Designing a nanobody against a DUF1659 protein

How does a binder hold a surface that is partly greasy, partly polar and partly bare backbone? The site on this DUF1659 domain-containing protein from Pectinatus spans strands, loops and the end of a helix. Burying its nonpolar parts can favor binding, but any polar group buried with them needs a partner to replace the water it loses.

Target sequence: MAATKTEQSTKLIVKVQTGLTASGEPKFSQRNFASINAAATDDSLLSAGNALGALQEYPVGAVMRQDVCTLSEA

Starting nanobody: EVQLVESGGGLVQPGGSLRLSCAASGVTGSIIEMGWFRQAPGKGREFVATHQILRFRDRTNYADSVKGRFTISRDNAGNSVYLQMNSLRAEDTAVYYCLFLLQLPGPSLPVPVYWGQGTQVTVSS

Predicted complex (target, then binder):
């Protein structure tokens, strides 16, 4: 049995620190950018996420990439 | 290593004032938020005030119970935060903890929280 990947989706996630929780932990808000080219490099996505973060006042706490695909039989 | 030292606590009569100080040493990266929480006997730790250092401005936030009586401020050149507490009431009695949020250099830009050991404030006649 050979498995293959299909239907890959990629999104860029930028988390910004907006304040503190009631217990004093960092509180984050997420900005999600869907429909990213799955071939985009991690370097290019990090640059894009940081550039997006620079357009708003909160410090960027994380730039993340999420990839999801379907596994099926070839 | 990051260390936070609070000072300025003590015993004061109702209506009195105290000024708390918190000095950070060993700071690496950038300070992005500083603040004060407090814990009264038998209660959970509660928010008092924060000072956020944002890209285009600084912003202060206060718990409703202290607005108009407490003022948070910072040393422009250093790693210190202050809490001016006026018109103190018995219900302000608590251990006061400072905290700093730092953003460290690195690929994921972690945002650790650092807490002081606390300073006691007692308001009683």
């Amino acid at each position: 049995m050979a498995a293959t990947k299909t239907e890959q989706s990629t999104k860029l996630i930028v988390k910004v620190q907006t304040g503190l929780t009631a217990s004093g932990e960092p509180k984050f808000s997420q900005r999600n950018f869907a429909s990213i080219n799955a071939a985009a490099t991690d370097d290019s996505l990090l640059s894009a996420g940081n550039a997006l973060g620079a357009l708003q006042e909160y410090p960027v706490g994380a730039v993340m990439r999420q990839d999801v695909c379907t596994l099926s039989e070839a | 290593e990051v260390q936070l030292v609070e000072s300025g606590g003590g015993l004061v009569q109702p209506g009195g004032s105290l000024r708390l100080s918190c000095a950070a040493s060993g700071v690496t990266g950038s300070i992005i938020e500083m603040g004060w929480f407090r814990q009264a006997p038998g209660k959970g730790r509660e928010f008092v005030a924060t000072h956020q250092i944002l890209r285009f401005r600084d912003r202060t936030n206060y718990a409703d119970s202290v607005k108009g009586r407490f003022t948070i401020s910072r040393d422009n050149a250093g790693n210190s935060v202050y809490l001016q507490m006026n018109s103190l009431r018995a219900e302000d009695t608590a251990v006061y903890y400072c905290l700093f949020l730092l953003q460290l250099p690195g690929p994921s830009l972690p945002v650790p929280v650092y807490w002081g050991q606390g300073t006691q404030v007692t308001v009683s006649s």

Residues are numbered sequentially along each chain, not by an antibody scheme. Every structure here is a model, and every verdict on binding is a prediction drawn from it, not a measurement. Each round edits the reference, meaning the best design so far, and is compared with it. Edited residues always belong to the binder.

1. Do Arg57Tyr, Leu99Trp and Gln103Trp give better affinity than the reference has? No, predicted affinity is far poorer. In the reference, Arg57 in CDR2 forms a salt bridge with target Glu57. In CDR3, Leu99 packs against target Leu20 and Gln103 hydrogen-bonds to the backbone of target Val60. The variant has no reliable modelled placement. Lost charge pairing and crowding by tryptophan are both plausible causes, but the edits cannot be judged separately.

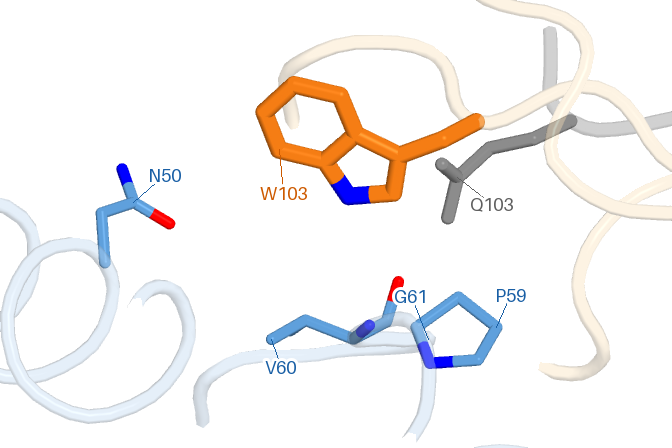
Gln103Trp beside target Asn50, Pro59, Val60 and Gly61, with the old side chain gray, the new one orange and the target's residues blue. Here and below, any dashes link polar atoms that lie close in one sampled model; the text follows the consensus of the predictions, so the two can differ.

2. Would Leu99Gln, Leu101Glu and Leu109Glu hurt the binder's grip? Yes, they are predicted to weaken it severely. Of these CDR3 leucines, Leu99 and Leu101 rest on target Leu20, while Leu109 only grazes target Gly61. No dependable complex emerges for the variant. Polar and charged groups are costly to bury against a leucine, which may explain the loss, though no single edit can be blamed.

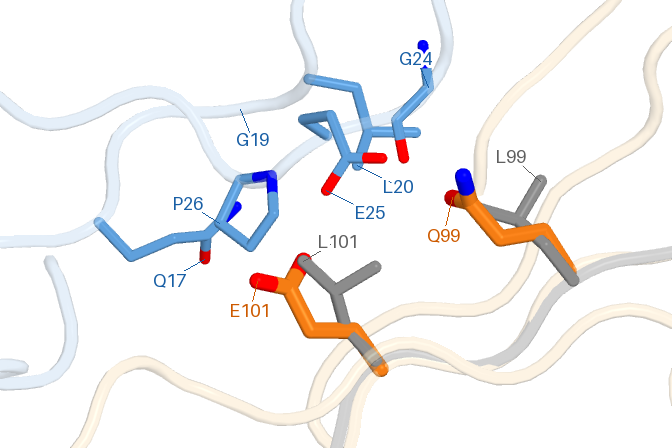
Leu101Glu and Leu99Gln near target Gln17, Gly19, Leu20 and Pro26, with the variant laid onto the reference pose.

3. How would you describe the impact of Gln52Lys on binding? Negative, most likely, as the model ranks it lower. Gln52 in CDR2 hydrogen-bonds to the backbone of target Thr18, and with lysine the binder's position becomes uncertain. A neutral amide can donate or accept a hydrogen bond. Lysine only donates, and its length and charge may fit poorly here.

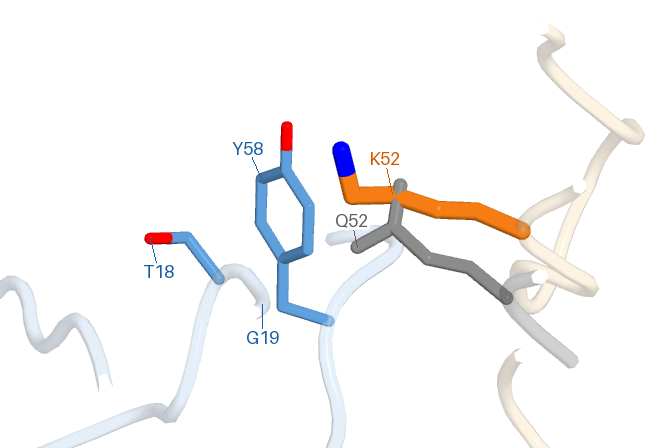
Gln52Lys beside target Thr18, Gly19 and Tyr58.

4. Do Glu33Asp, Leu54Asn and Phe56Leu improve on the reference's affinity? No, computed affinity falls sharply. Glu33 in CDR1 just brushes target Gly19 and Leu20. In CDR2, Leu54 lies against target Glu57 and Tyr58, and Phe56 against target Gln56 and Glu57. The variant finds no convincing pose. Thinner nonpolar cover over this target loop is one possible reason, but the edits arrive together.

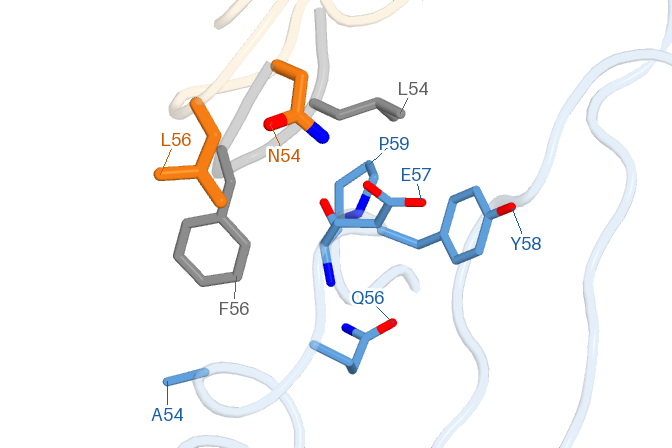
Leu54Asn and Phe56Leu near target Gln56, Glu57 and Tyr58, with the variant laid onto the reference pose.

5. Would Leu101Ser loosen the binder's hold? No, predicted binding holds steady, and the reference stays. This CDR3 position trades packing on target Leu20 for a hydrogen bond to target Gln17. Elsewhere, binder Leu109 settles against target Ala62, while framework Phe37 loses touch with target Leu20. The gains and losses seem to cancel, so position 101 apparently need not be greasy.

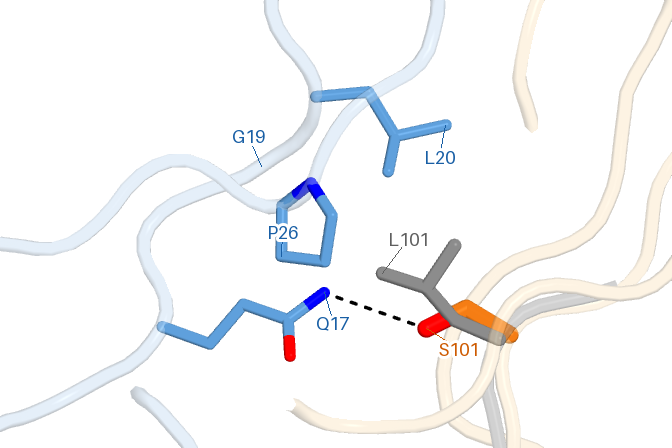
Leu101Ser beside target Gln17, Gly19, Leu20 and Pro26.

6. What impact does Arg55Asp have on binding? Strongly negative, the prediction says. Arg55 in CDR2 hydrogen-bonds to the backbone of target Gly53 and Gln56, packs on target Ala54 and Glu57, and pairs its own backbone with that of Glu57. With aspartate, no trustworthy placement remains. A helix end exposes carbonyl oxygens that suit a long, positive donor. Aspartate probably cannot satisfy them and may also repel target Glu57.

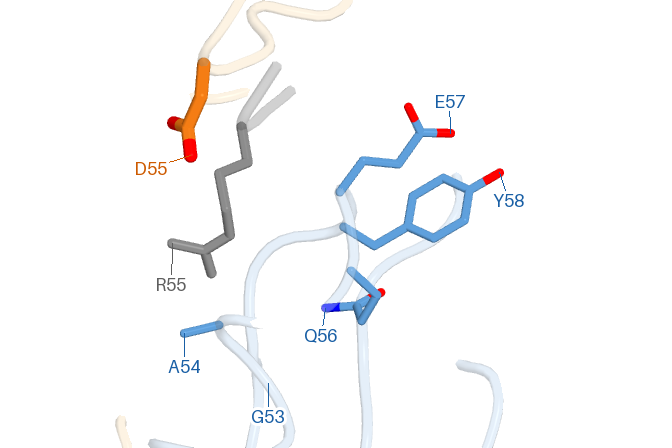
Arg55Asp near target Gly53, Ala54, Gln56 and Glu57, with the variant laid onto the reference pose.

7. Does Leu54Ile give better affinity than the reference has? No, modelled affinity is much poorer. Leucine here packs on target Glu57 and Tyr58, whereas the isoleucine variant cannot be placed with confidence. The two are equally large and similarly greasy, so shape is the likely issue. Isoleucine branches closer to the backbone, which could disturb the packing or the path of CDR2.

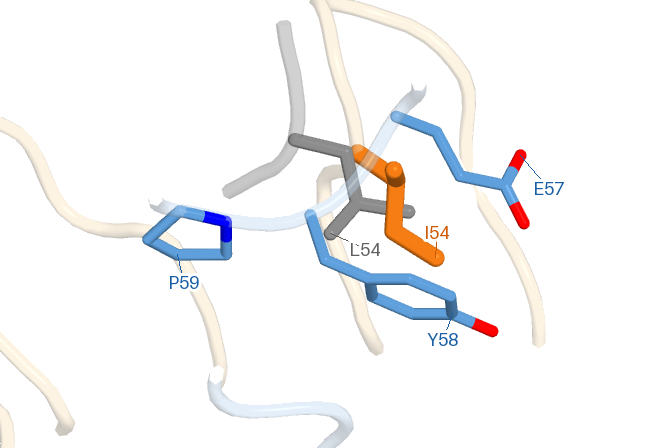
Leu54Ile beside target Glu57, Tyr58 and Pro59.

8. Would Glu33Tyr, Leu99Glu and Gln103Ile hurt the grip? Yes, binding is expected to weaken greatly. Glu33 lightly contacts target Gly19 and Leu20, Leu99 packs on that leucine, and Gln103 bonds to the backbone of target Val60. The variant's pose is unresolved. Isoleucine has no side-chain group to make that bond, glutamate brings charge to a nonpolar contact, and tyrosine adds bulk. Any of these might contribute.

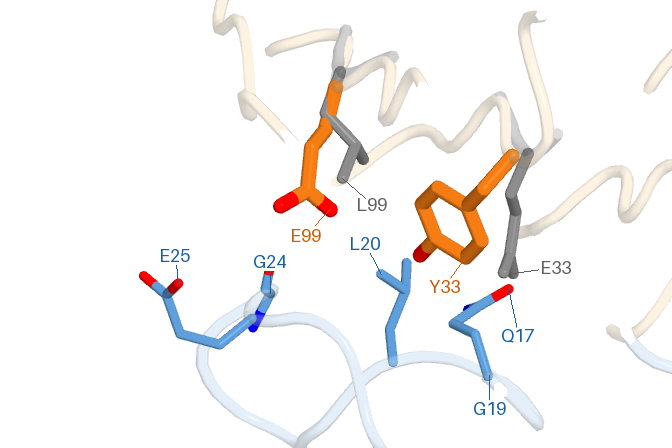
Glu33Tyr and Leu99Glu near target Gln17, Gly19, Leu20 and Gly24, with the variant laid onto the reference pose.

9. How would you describe the effect of Gln52Arg? Negative, most likely, going by the model. Where glutamine bonds to the backbone of target Thr18, arginine leaves the complex without a reliable arrangement. Since lysine also fares worse, offering a hydrogen-bond donor seems insufficient. The spot appears to prefer the shorter, neutral amide.

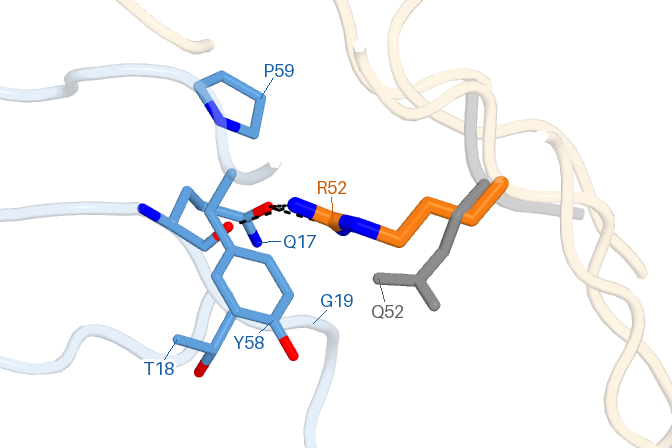
Gln52Arg beside target Gln17, Thr18, Gly19 and Tyr58.

10. Do Phe56Asn and Leu101Met raise affinity above the reference's? No, predicted affinity is about equal, and neither is kept. Asn56 gives up the phenylalanine's packing on target Gln56 and Glu57 and makes no lasting contact. Flexible Met101 keeps target Leu20 and also reaches target Gln17 and Pro26. Binder Glu33 now packs on target Gly19, while Phe37 leaves target Leu20. Either the ring at 56 matters little, or gains elsewhere offset its loss.

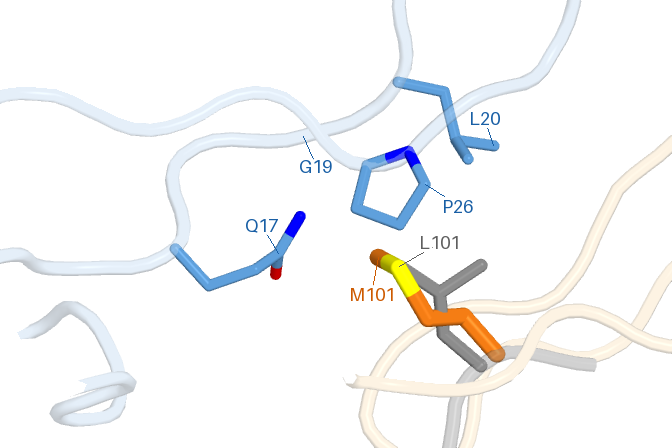
Leu101Met beside target Gln17, Gly19, Leu20 and Pro26.

11. Would Arg55Leu, Phe56Met and Ser108Gly weaken the hold? Yes, by a wide margin in the prediction. Arg55 bonds to the target backbone at Gly53 and Gln56, Phe56 packs on target Gln56 and Glu57, and Ser108 in CDR3 skims target Gly61. No credible pose is found. Leucine cannot make arginine's side-chain hydrogen bonds, and round 6 makes that loss the leading suspect, although this round does not isolate it.

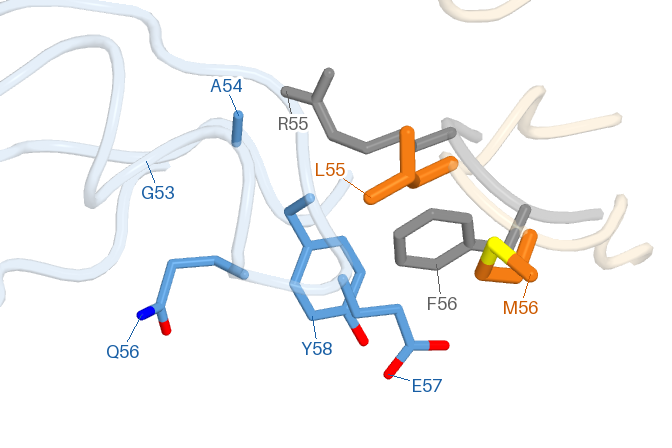
Arg55Leu and Phe56Met beside target Gly53, Ala54, Gln56 and Glu57.

12. What is the impact of Leu54Gly on binding? Very negative, according to the model. Glycine removes the side chain that lies on target Glu57 and Tyr58, and the binder no longer docks convincingly. It may also make CDR2 floppier. Taken with the isoleucine result, this suggests a need for both leucine's bulk and its shape.

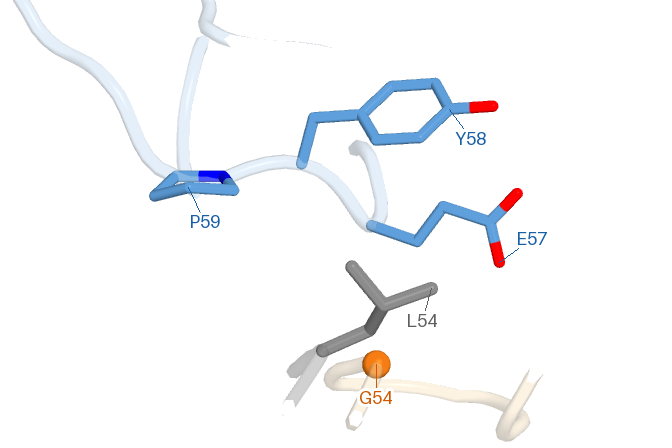
Leu54Gly beside target Glu57, Tyr58 and Pro59.

13. Does Val113Thr give better affinity than the reference has? Yes, predicted affinity is better, and the variant becomes the reference. Val113 in CDR3 has no steady contact with the target, but threonine hydrogen-bonds to the backbone of target Gly24. Swapping a methyl for a hydroxyl keeps nearly the same shape, so the gain probably comes from adding a polar partner without crowding.

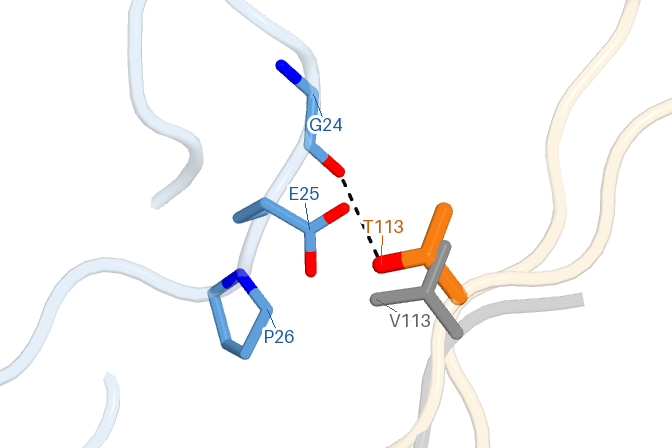
Val113Thr beside target Gly24, Glu25 and Pro26.

14. Would Ser108Leu and Leu109Gly hurt the binder's grip? No, they are predicted to improve it, and both join Thr113 in the new reference. Previously, both CDR3 residues only skim target Gly61. Now Leu108 packs on target Val60, Ala62 and Val63, while Gly109 makes no sustained contact. Leucine suits that nonpolar stretch, and glycine may help the loop turn toward it, but the credit belongs to the pair.

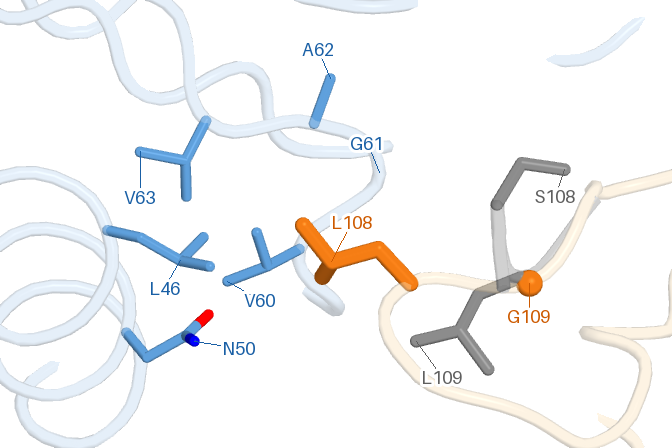
Ser108Leu and Leu109Gly near target Val60, Gly61, Ala62 and Val63, with the old binder laid onto the new pose.

15. How would you describe the impact of Ile32Thr, Val111Phe and Pro112Arg? Positive, most likely: the model prefers this variant, and all three enter the reference. In CDR1, Ile32 packs on target Gln17 and Pro59, whereas Thr32 keeps Pro59 and hydrogen-bonds to Gln17. In CDR3, Val111 touches target Pro26 and Phe28, and the larger Phe111 extends that contact to target Gln17, Pro59 and Gly61. Position 112 has no stable contact before or after. Binder Glu33 also gains packing on target Gly19, and Phe56 on target Leu55. The broad ring and the added hydrogen bond are plausible contributors, though neither is tested alone.

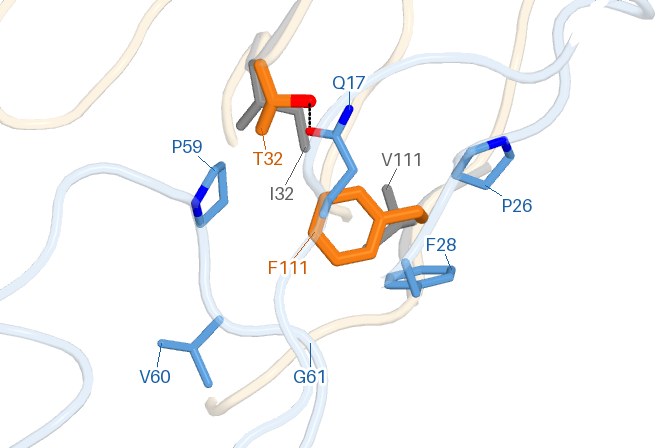
Val111Phe and Ile32Thr beside target Gln17, Pro26, Phe28, Pro59 and Gly61.

16. Does Leu108Ile offer better affinity than the reference? No, computed affinity is about equal, so leucine stays. Isoleucine still packs on target Val60 and picks up Gly61, but gives up Ala62 and Val63. This patch seems to accept either branching pattern, unlike the contact made by binder Leu54.

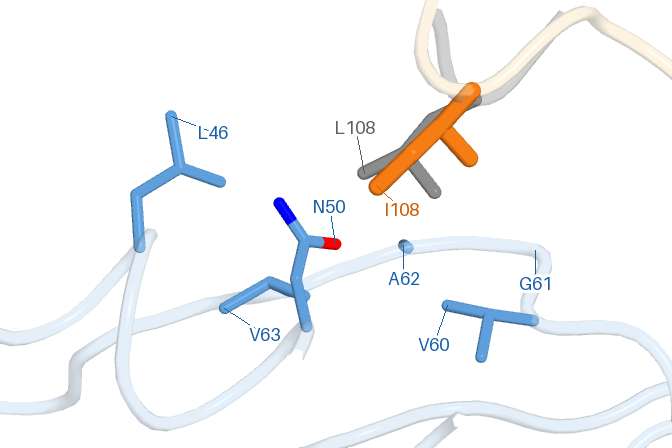
Leu108Ile beside target Val60, Gly61, Ala62 and Val63.

The best design overall is the one from round 15, carrying Ile32Thr, Ser108Leu, Leu109Gly, Val111Phe, Pro112Arg and Val113Thr. It is predicted to bind far better than the starting nanobody, and its interface is modelled with confidence.

Final sequence: EVQLVESGGGLVQPGGSLRLSCAASGVTGSITEMGWFRQAPGKGREFVATHQILRFRDRTNYADSVKGRFTISRDNAGNSVYLQMNSLRAEDTAVYYCLFLLQLPGPLGPFRTYWGQGTQVTVSS

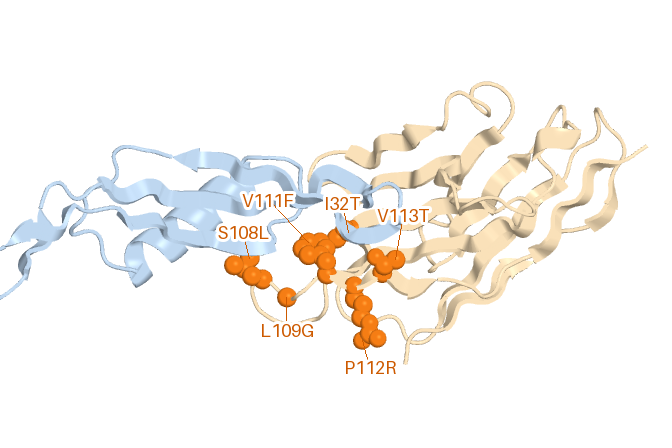
The whole final complex, with the target pale blue, the binder pale orange and the side chains that differ from the start shown as orange spheres.

What does this target want from a binder? The predictions favor keeping the CDR2 core: neutral Gln52 at the backbone of target Thr18, Leu54 against target Glu57 and Tyr58, and Arg55 at the helix end. In the final model, binder Arg57 and Arg59 form salt bridges with target Glu57, Leu99 covers target Leu20, and Gln103 bonds to the backbone of target Val60. These are sensible to preserve, though none is tested alone.

The predicted gains come where contact is sparse or can be extended. They favor a small hydroxyl side chain at binder position 113 for the backbone of target Gly24, and leucine or isoleucine at 108, alongside Gly109, for the patch around target Val60. As part of a combined change, they also favor an aromatic ring at 111 near target Pro26, Phe28 and Pro59, and threonine at 32 for target Gln17. Binder position 101 appears tolerant of serine or methionine.

The predictions argue against long positive side chains at binder position 52, isoleucine or glycine at 54, and an acid at 55. Combined edits that put polar groups or a bulky ring at 99 also fare badly in the models.